# Side-chain swaps in a minibinder for undecaprenyl-diphosphate synthase

The target is ditrans,polycis-undecaprenyl-diphosphate synthase ((2E,6E)-farnesyl-diphosphate specific) from Pseudomonadota.

Target sequence: MSGNSSLDDKLPQHIAIIMDGNGRWAENRGLARIEGHKAGVESVKEMIRCCLGKKIPCLSLFAFSSENWSRPVEEVNFLMGLFLDALRKEIAELNQHGVRMRFTGDRSQLSPVLQQQMSEAEALTEANQQLILNVVVNYGGKWDIVTAAKKMTKAVINGQLNLDDINEKTFSQFLDTSGLSEPDLFIRTSGELRISNFFLCQLAYTELYFTEVHWPDFNEYELDLALDSFSQRNRRFGQIASK

Starting minibinder: MESFDRLMMRLFMLADFMQSPYTEETKKAFRRLVKMTEEELEEAAEEYEEALEELEEDEDDEDAEEEVEEALEDLVNKAQLLAMGKEYEEKYYN

In silico complex, binder last:
Amino acid sequence: MSGNSSLDDKLPQHIAIIMDGNGRWAENRGLARIEGHKAGVESVKEMIRCCLGKKIPCLSLFAFSSENWSRPVEEVNFLMGLFLDALRKEIAELNQHGVRMRFTGDRSQLSPVLQQQMSEAEALTEANQQLILNVVVNYGGKWDIVTAAKKMTKAVINGQLNLDDINEKTFSQFLDTSGLSEPDLFIRTSGELRISNFFLCQLAYTELYFTEVHWPDFNEYELDLALDSFSQRNRRFGQIASK
Amino acid sequence: MESFDRLMMRLFMLADFMQSPYTEETKKAFRRLVKMTEEELEEAAEEYEEALEELEEDEDDEDAEEEVEEALEDLVNKAQLLAMGKEYEEKYYN
């Protein structure tokens, strides 16, 4: 047991990350873009190991925005199909490590077969308890809010919800992140100081951490810096902060 | 977590394609993915034939039956992916 009695810090329960800078990392080194992707994969693997080792139960990784849809839907379906094919082959290893897969984002434009494959992957890993890996694809915070409003309206019309019972808690149950705790730590790499239409409602009380390093350079040391920043804010919050 | 490499590479490539303009570089990258899918389909077909041979040796072998079902599912998925990729490639890159 490695208890540190001088450290009263609480670890975050849900880290959300915008993984920015793979392309710039490769470009700065005169490398092809695929080399930036390879290096970025190593960082994702390290973050998953860190979360498992530190017992941080939820990691959300922002892959791409619904606002960046510059390709025909047919191309996106093929590329998503390649991703889901790889995921299906990896289910046994995810289960072995106790990783639960979750997808967040607008899947309605994907073919019915791909939507079913996403739901199946979620179901096949849903009993895992070591880490929720929430892969955020084709997501927009404004889309999430509008969609939640539509779902809530339908629930009221269908008699499943009273209008007078609508509040922040009941509304959050219609967000695409329903069932996940709200993030307590947000990290964005590559020096951009903005949310970029990510988790708009979900980040309301989240500690925001921005770093200049590009995603391929974001390792355990960089994570520990972010965790120190989070811990320092928790200590101040637990004390009377006004002087 | 070496088994995660292929999964996350495909995710990053998808994200990159979503943000990229149409260029000769992205066209080449797409064609490589279609070619890779074709190669994986050939491998899946070989695995299916091997699974069938094992089942024919002992038709009551429940493990062999399960392997045939899994290999067939993989083969069908690869064929569907290849059809999608080739259809798009012929429509927009030829």

All structures and binding changes here are computed predictions, not measurements.

## Trial 1: K78D and M84Y

Following K78D and M84Y, the complex is predicted to be less stable than with the starting design. In binder helix 3, K78 forms a salt bridge with target D85. Aspartate pairs with target K89 instead but puts a negative charge beside D85, and binder N77 loses its hydrogen bond to D85. This disruption may outweigh the closer fit of Y84 against target F78. The starting sequence remains the working design.

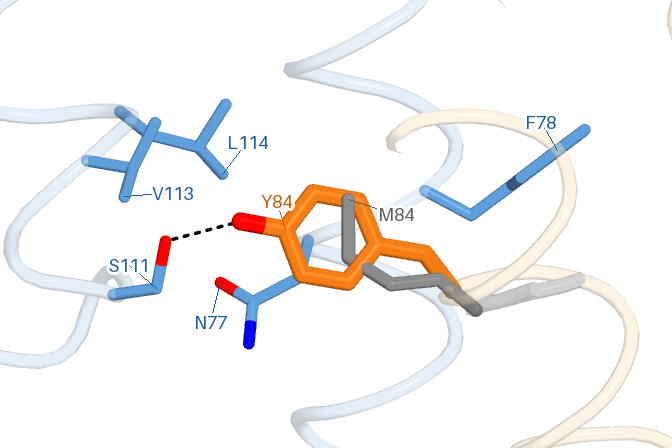
M84Y near target N77, F78 and L114, with the old side chain gray, the new one orange and target residues blue. The close-ups each come from a single predicted structure, whose polar contacts are dashed; the description keeps to bonds found in a majority of the models.

## Trial 2: M1L, E73D and L81A

Against the working design, M1L, E73D and L81A are computed to be strongly negative for binding. Binder position 1 moves from target H97 to I48 and R49, while position 73 still only grazes target R88. In helix 3, L81 rests against target G81 and D85, a surface that alanine hardly reaches. That lost packing is a plausible cause, though it is not tested alone. The swaps are dropped.

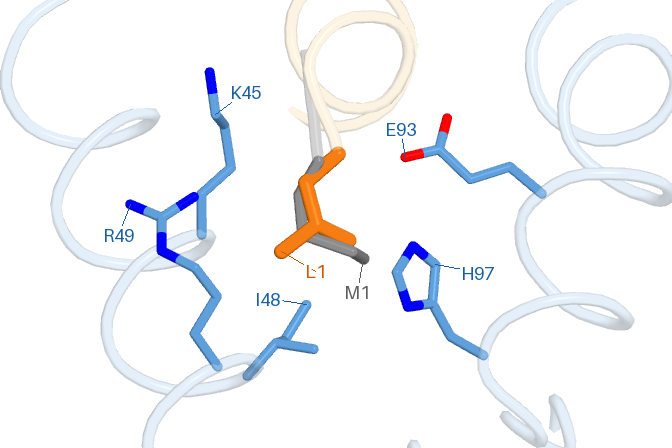
M1L near target I48, R49, E93 and H97.

## Trial 3: S3Y and L7I

According to the structural model, S3Y and L7I increase binding to the target. Both lie in binder helix 1. S3 hydrogen-bonds to target E93, whereas tyrosine lies across E90, E93, L94 and H97. I7 keeps leucine's hydrophobic contacts with target F83, A86 and L87 and adds E90. Broader coverage of this target helix may explain the gain, and both swaps enter the working design.

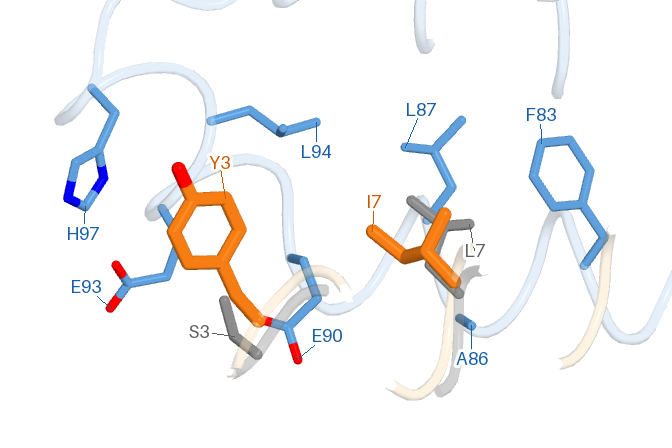
S3Y and L7I beside target F83, L87, E90, E93, L94 and H97.

## Trial 4: M13F and A15M

According to the prediction, M13F and A15M make the binder much worse at holding the target. In helix 1, F13 reaches target I34 and H37 where methionine has no lasting partner, and M15 extends to target M19 and A63. Elsewhere, binder Y3 and F4 lose target L94 and L133, respectively. These mixed changes do not explain so large a decline. The working design is unchanged.

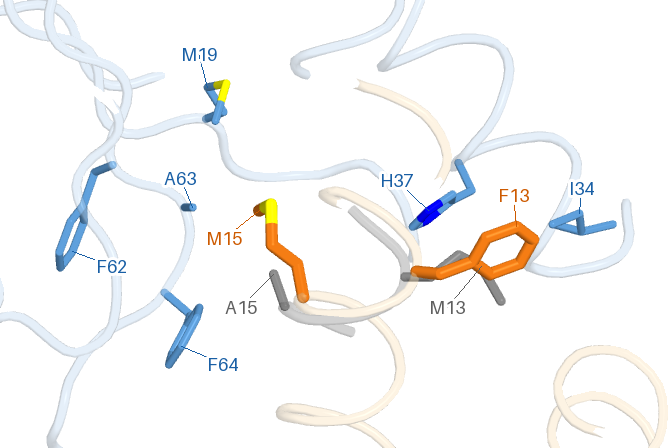
M13F and A15M among target M19, I34, H37 and A63.

## Trial 5: M13F, A15M and Y88F

Following M13F, A15M and Y88F, the modelled complex is more stable. F13 and M15 make the same contacts as in trial 4. In helix 3, F88 keeps tyrosine's contacts with target P72, E74 and E75 but lacks the hydroxyl that bonds to E75.

Only Y88F separates this design from the previous one, so it accounts for the reversal in this background. The contacts do not show why, but a hydrogen bond is not automatically an asset, since its partners must give up bonds to water. All three swaps are kept.

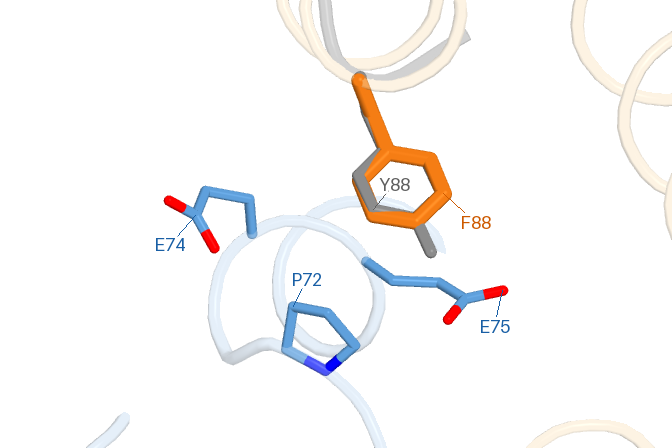
Y88F beside target P72, E74 and E75.

## Trial 6: M15L and F88R

Compared with the working design, the computed effect of M15L and F88R on binding is strongly negative. The shorter, branched L15 keeps target A63 but exchanges M19 for V137. R88 gains a salt bridge with target E75 and loses contact with E74. Either a poorer fit at position 15 or the loss of a nonpolar side chain at 88 could be responsible. Neither swap is kept.

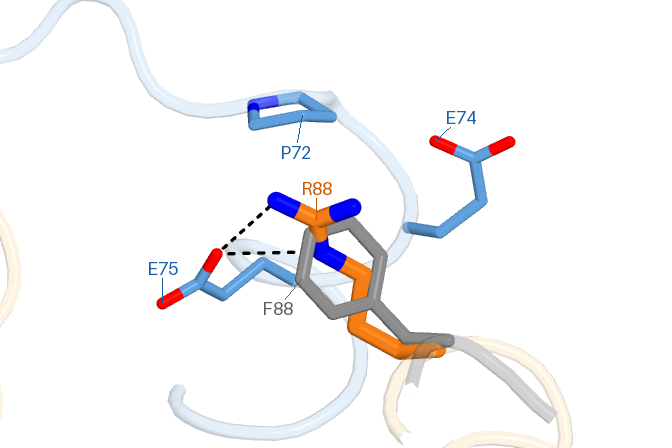
F88R beside target P72, E74 and E75.

## Trial 7: R6L, E40Q and F88L

In the structural model, R6L, E40Q and F88L leave binding essentially unaffected. L6 removes a positive charge near target K89, and Q40 a negative one near target D85. L88 keeps target E74 and E75 while trading P72 for F78. Any relief from repulsion may be offset in binder helix 2, which loses contacts with target F78 and L82. The working design stands.

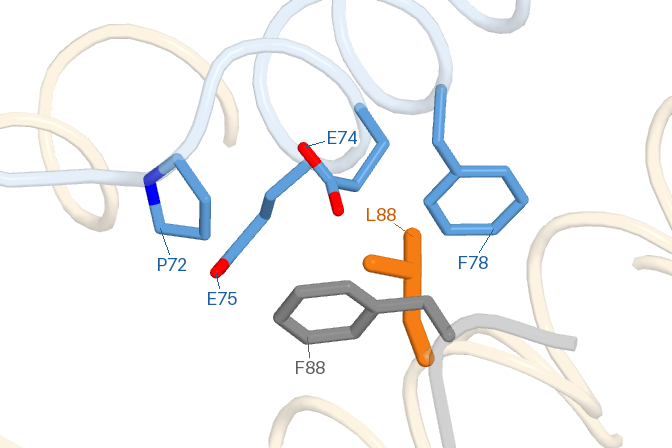
F88L near target P72, E74, E75 and F78.

## Trial 8: M8L, R10H and F88V

M8L, R10H and F88V are predicted to make the binder better at holding the target. L8 meets target V41 and V44, as methionine does. H10 stays against target L82 and F83 but gives up arginine's salt bridge to D85, and V88 retains target E74 and E75. Binder Y22 gains hydrogen bonds to target R71 and E75. Leucine and histidine have fewer rotatable bonds to immobilize, which may help, but no swap can take sole credit. All three are carried forward.

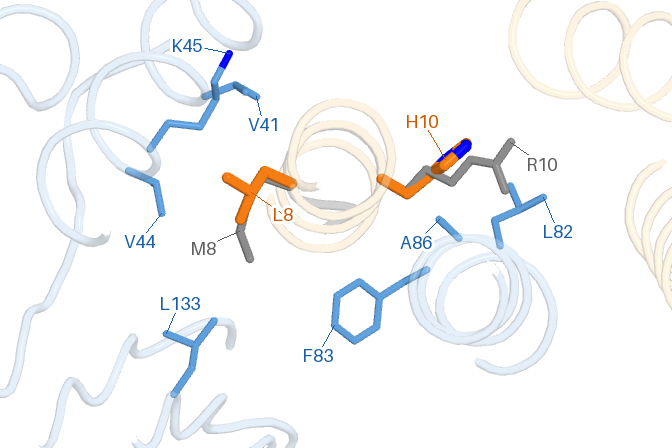
M8L and R10H near target V41, V44, L82 and F83.

## Trial 9: R6M, F17Q and N77D

Following R6M, F17Q and N77D, the complex is expected to be less stable. M6 finds no lasting partner. Q17 loses phenylalanine's contact with target L79 and the backbone hydrogen bond to R71. In helix 3, D77 replaces hydrogen bonds to target D85 and Q117 with a salt bridge to R88. The binder also shifts on the target, making the cause hard to localize. The swaps are discarded.

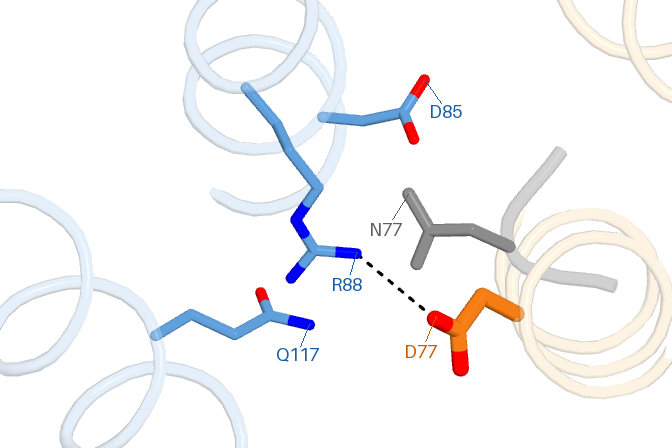
N77D among target D85, R88 and Q117.

## Trial 10: F12V, D74Q and V88W

Relative to the working design, F12V, D74Q and V88W are computed to be very unfavorable for binding. Binder F12 fills a pocket lined by target M19, H37, G40, V41 and V44, of which valine reaches only V41. Q74 loses aspartate's salt bridges to target R88 and K89, and W88, despite its bulk, contacts only target E75. An underfilled pocket and lost charge pairing probably both contribute. None is adopted.

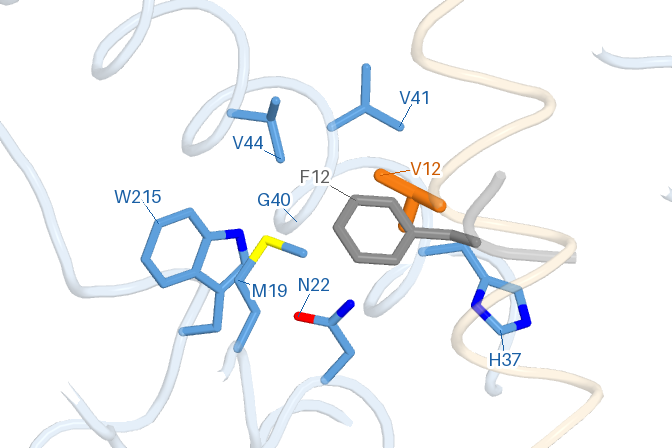
F12V among target M19, H37, G40, V41 and V44.

## Trial 11: M1W, D16N and Y93F

According to the model, M1W, D16N and Y93F decrease binding. W1 leaves methionine's site on target K45, I48 and R49 for H97. Neutral N16 still hydrogen-bonds to target H37 but cannot form the salt bridge to R33. Near the binder's C terminus, F93 loses tyrosine's hydrogen bonds to target R71 and E75. Any of these losses could matter, and the working design is retained.

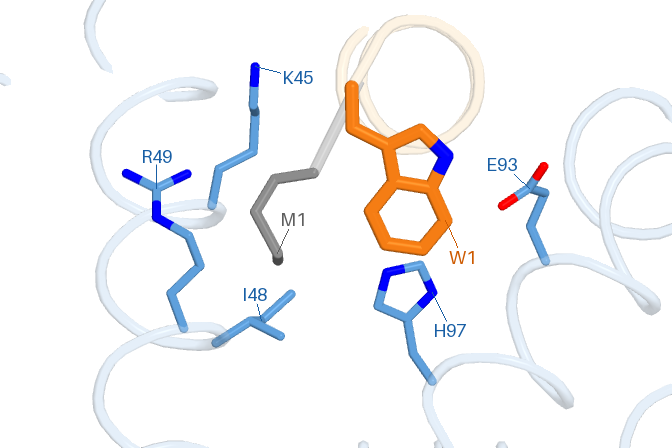
M1W near target K45, I48, R49 and H97.

## Trial 12: M1F and G85L

In the prediction, M1F and G85L leave the binder with a much weaker hold on the target. F1 keeps methionine's partners and adds target H97, while L85 in helix 3 meets target F78, which glycine only brushes. However, binder Y3, F4 and L11 lose target L94, L133 and V135, respectively. The added bulk may keep helix 1 from seating fully. Both swaps are dropped.

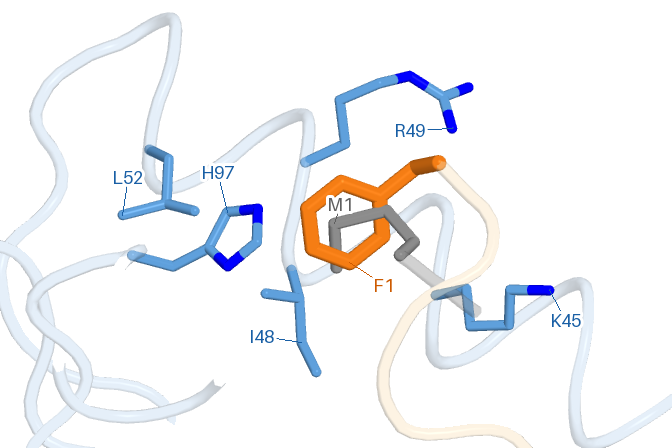
M1F near target K45, I48, R49 and H97.

## Trial 13: Y3S and I7L

Following Y3S and I7L, the predicted complex is about equally stable. S3 replaces tyrosine's broad contact with a hydrogen bond to target E90, and L7 touches the same residues as isoleucine. These swaps undo trial 3 at no clear cost, suggesting that the earlier benefit depends on the surrounding sequence. The working design keeps Y3 and I7.

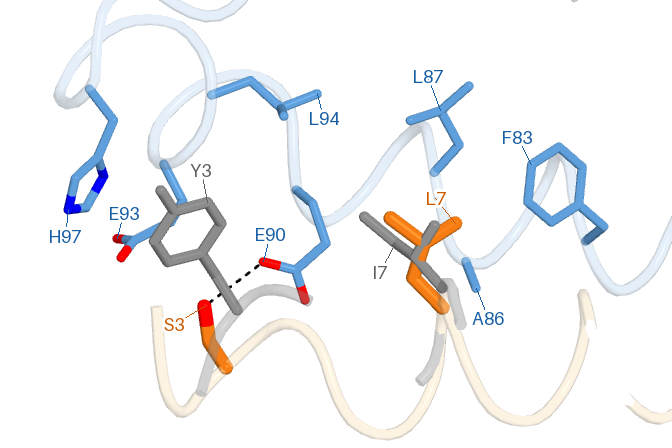
Y3S and I7L beside target F83, L87, E90, E93 and H97.

## Trial 14: D5L, R6Y and N77Y

Set against the working design, D5L, R6Y and N77Y have a large negative effect on computed binding. L5 forfeits aspartate's salt bridge to target K45, and Y6 settles against target E90. Y77 hydrogen-bonds to target Q117 and the G81 backbone but loses asparagine's bond to D85. Contacts also rearrange along the start of binder helix 1, so the new rings may come at the expense of the overall fit. The swaps are not kept.

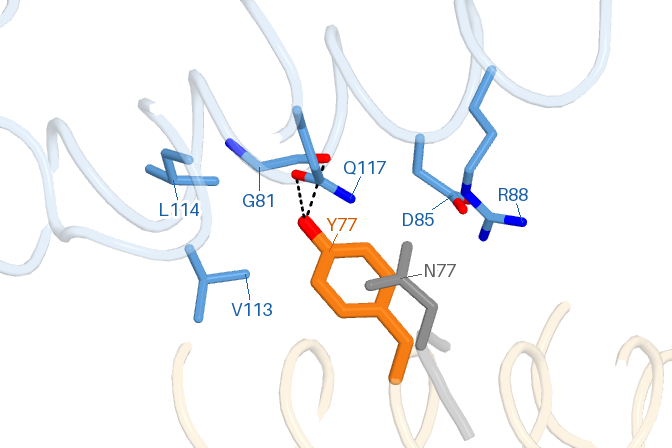
N77Y near target G81, D85 and Q117.

## Trial 15: Y3S, M18F and V88Y

The model indicates that Y3S, M18F and V88Y greatly decrease binding. S3 gives up target L94 and H97. Late in helix 1, F18 keeps target F64 and V76 but trades W69 for N68 and R71. Y88 restores the hydrogen bond to target E75. Since S3 is tolerated alongside L7 in trial 13, likelier causes are the rigid ring at position 18 and the tyrosine at 88, already disfavored by trials 4 and 5. The working design stands.

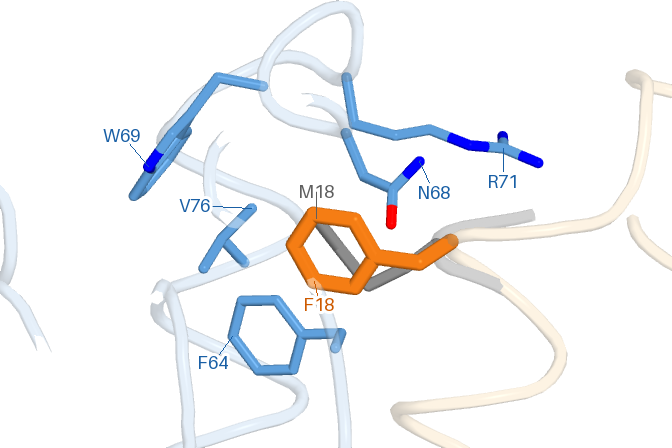
M18F among target F64, N68, W69, R71 and V76.

## Trial 16: F12W and M84Q

According to the prediction, F12W and M84Q make the binder no clearly better or worse at holding the target. W12 keeps all of phenylalanine's partners and extends to target N22 and W215, while binder M9 loses target I34 and H37. Q84 keeps target F78 but loses N77. The pocket appears to accept a larger ring without an evident benefit, and neither swap is adopted.

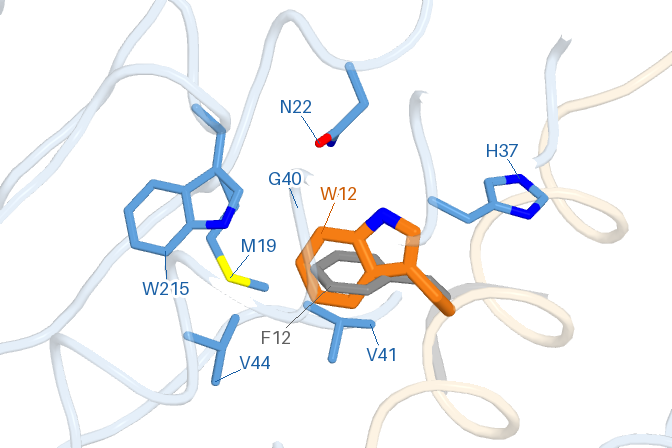
F12W among target M19, N22, H37, V41 and W215.

## Trial 17: F12K, L14M and K78T

Following F12K, L14M and K78T, the modelled complex is less stable. K12 retains only target G40 and V41 and brings a charge to a largely nonpolar pocket, which is probably costly. T78 loses lysine's salt bridge to target D85. M14 seems a less likely cause, as it keeps target F64, L79 and M80 and adds F83. The swaps are discarded.

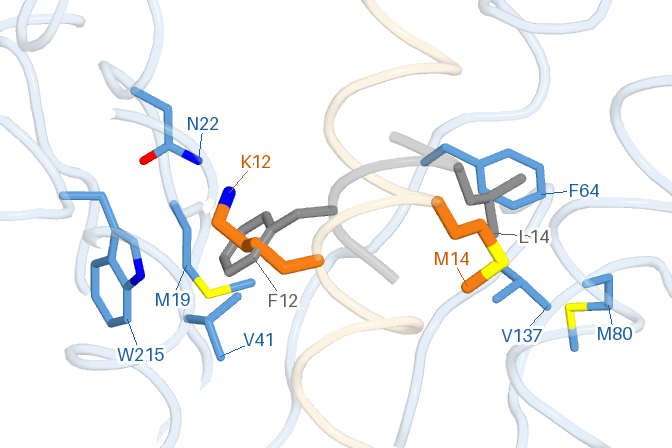
F12K and L14M near target M19, V41, F64 and M80.

## The final design: S3Y, L7I, M8L, R10H, M13F, A15M and Y88V

The best design is the one reached in trial 8, which builds on trials 3 and 5. It is predicted to bind far better than the start, and its interface is modelled with confidence.

Final sequence: MEYFDRILMHLFFLMDFMQSPYTEETKKAFRRLVKMTEEELEEAAEEYEEALEELEEDEDDEDAEEEVEEALEDLVNKAQLLAMGKEVEEKYYN

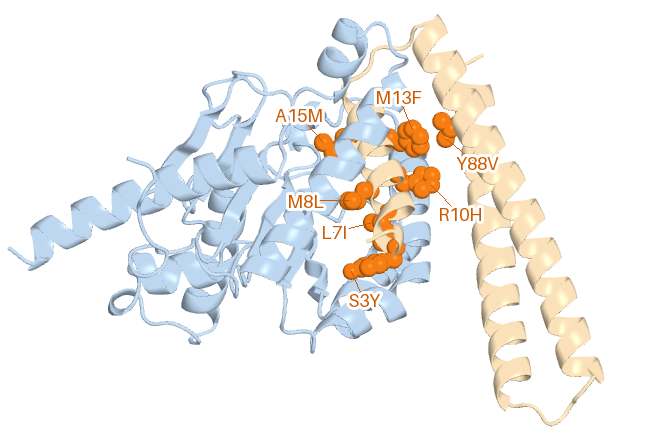
The final complex, with the target pale blue, the binder pale orange and side chains that differ from the start as orange spheres.

## What the target wants from a binder

The predictions favor a largely hydrophobic helix 1 as the core of the interface. Binder position 12 suits an aromatic ring, phenylalanine or tryptophan, against target M19, H37, V41 and V44. Around it, binder F4, I7, L8, L11, F13, L14, M15 and M18 supply nonpolar packing, with H10 beside target L82 and F83. Positions 3 and 7 allow some latitude.

At the edges, the favored designs keep complementary charges: binder D5 with target K45, binder D16 with target R33, binder D74 with target R88 and K89, and binder K78 with target D85. They also keep the hydrogen bonds of binder N77 and Y93, the packing of L81, and a nonpolar valine, leucine or phenylalanine at position 88.

The predictions disfavor designs with a small or charged residue at binder position 12, a replacement for M1, added bulk at 18, 77 or 85, or tyrosine, arginine or tryptophan at 88. Most of these preferences are inferred from combined swaps. Throughout, a new local contact is best judged alongside what the rest of the interface loses.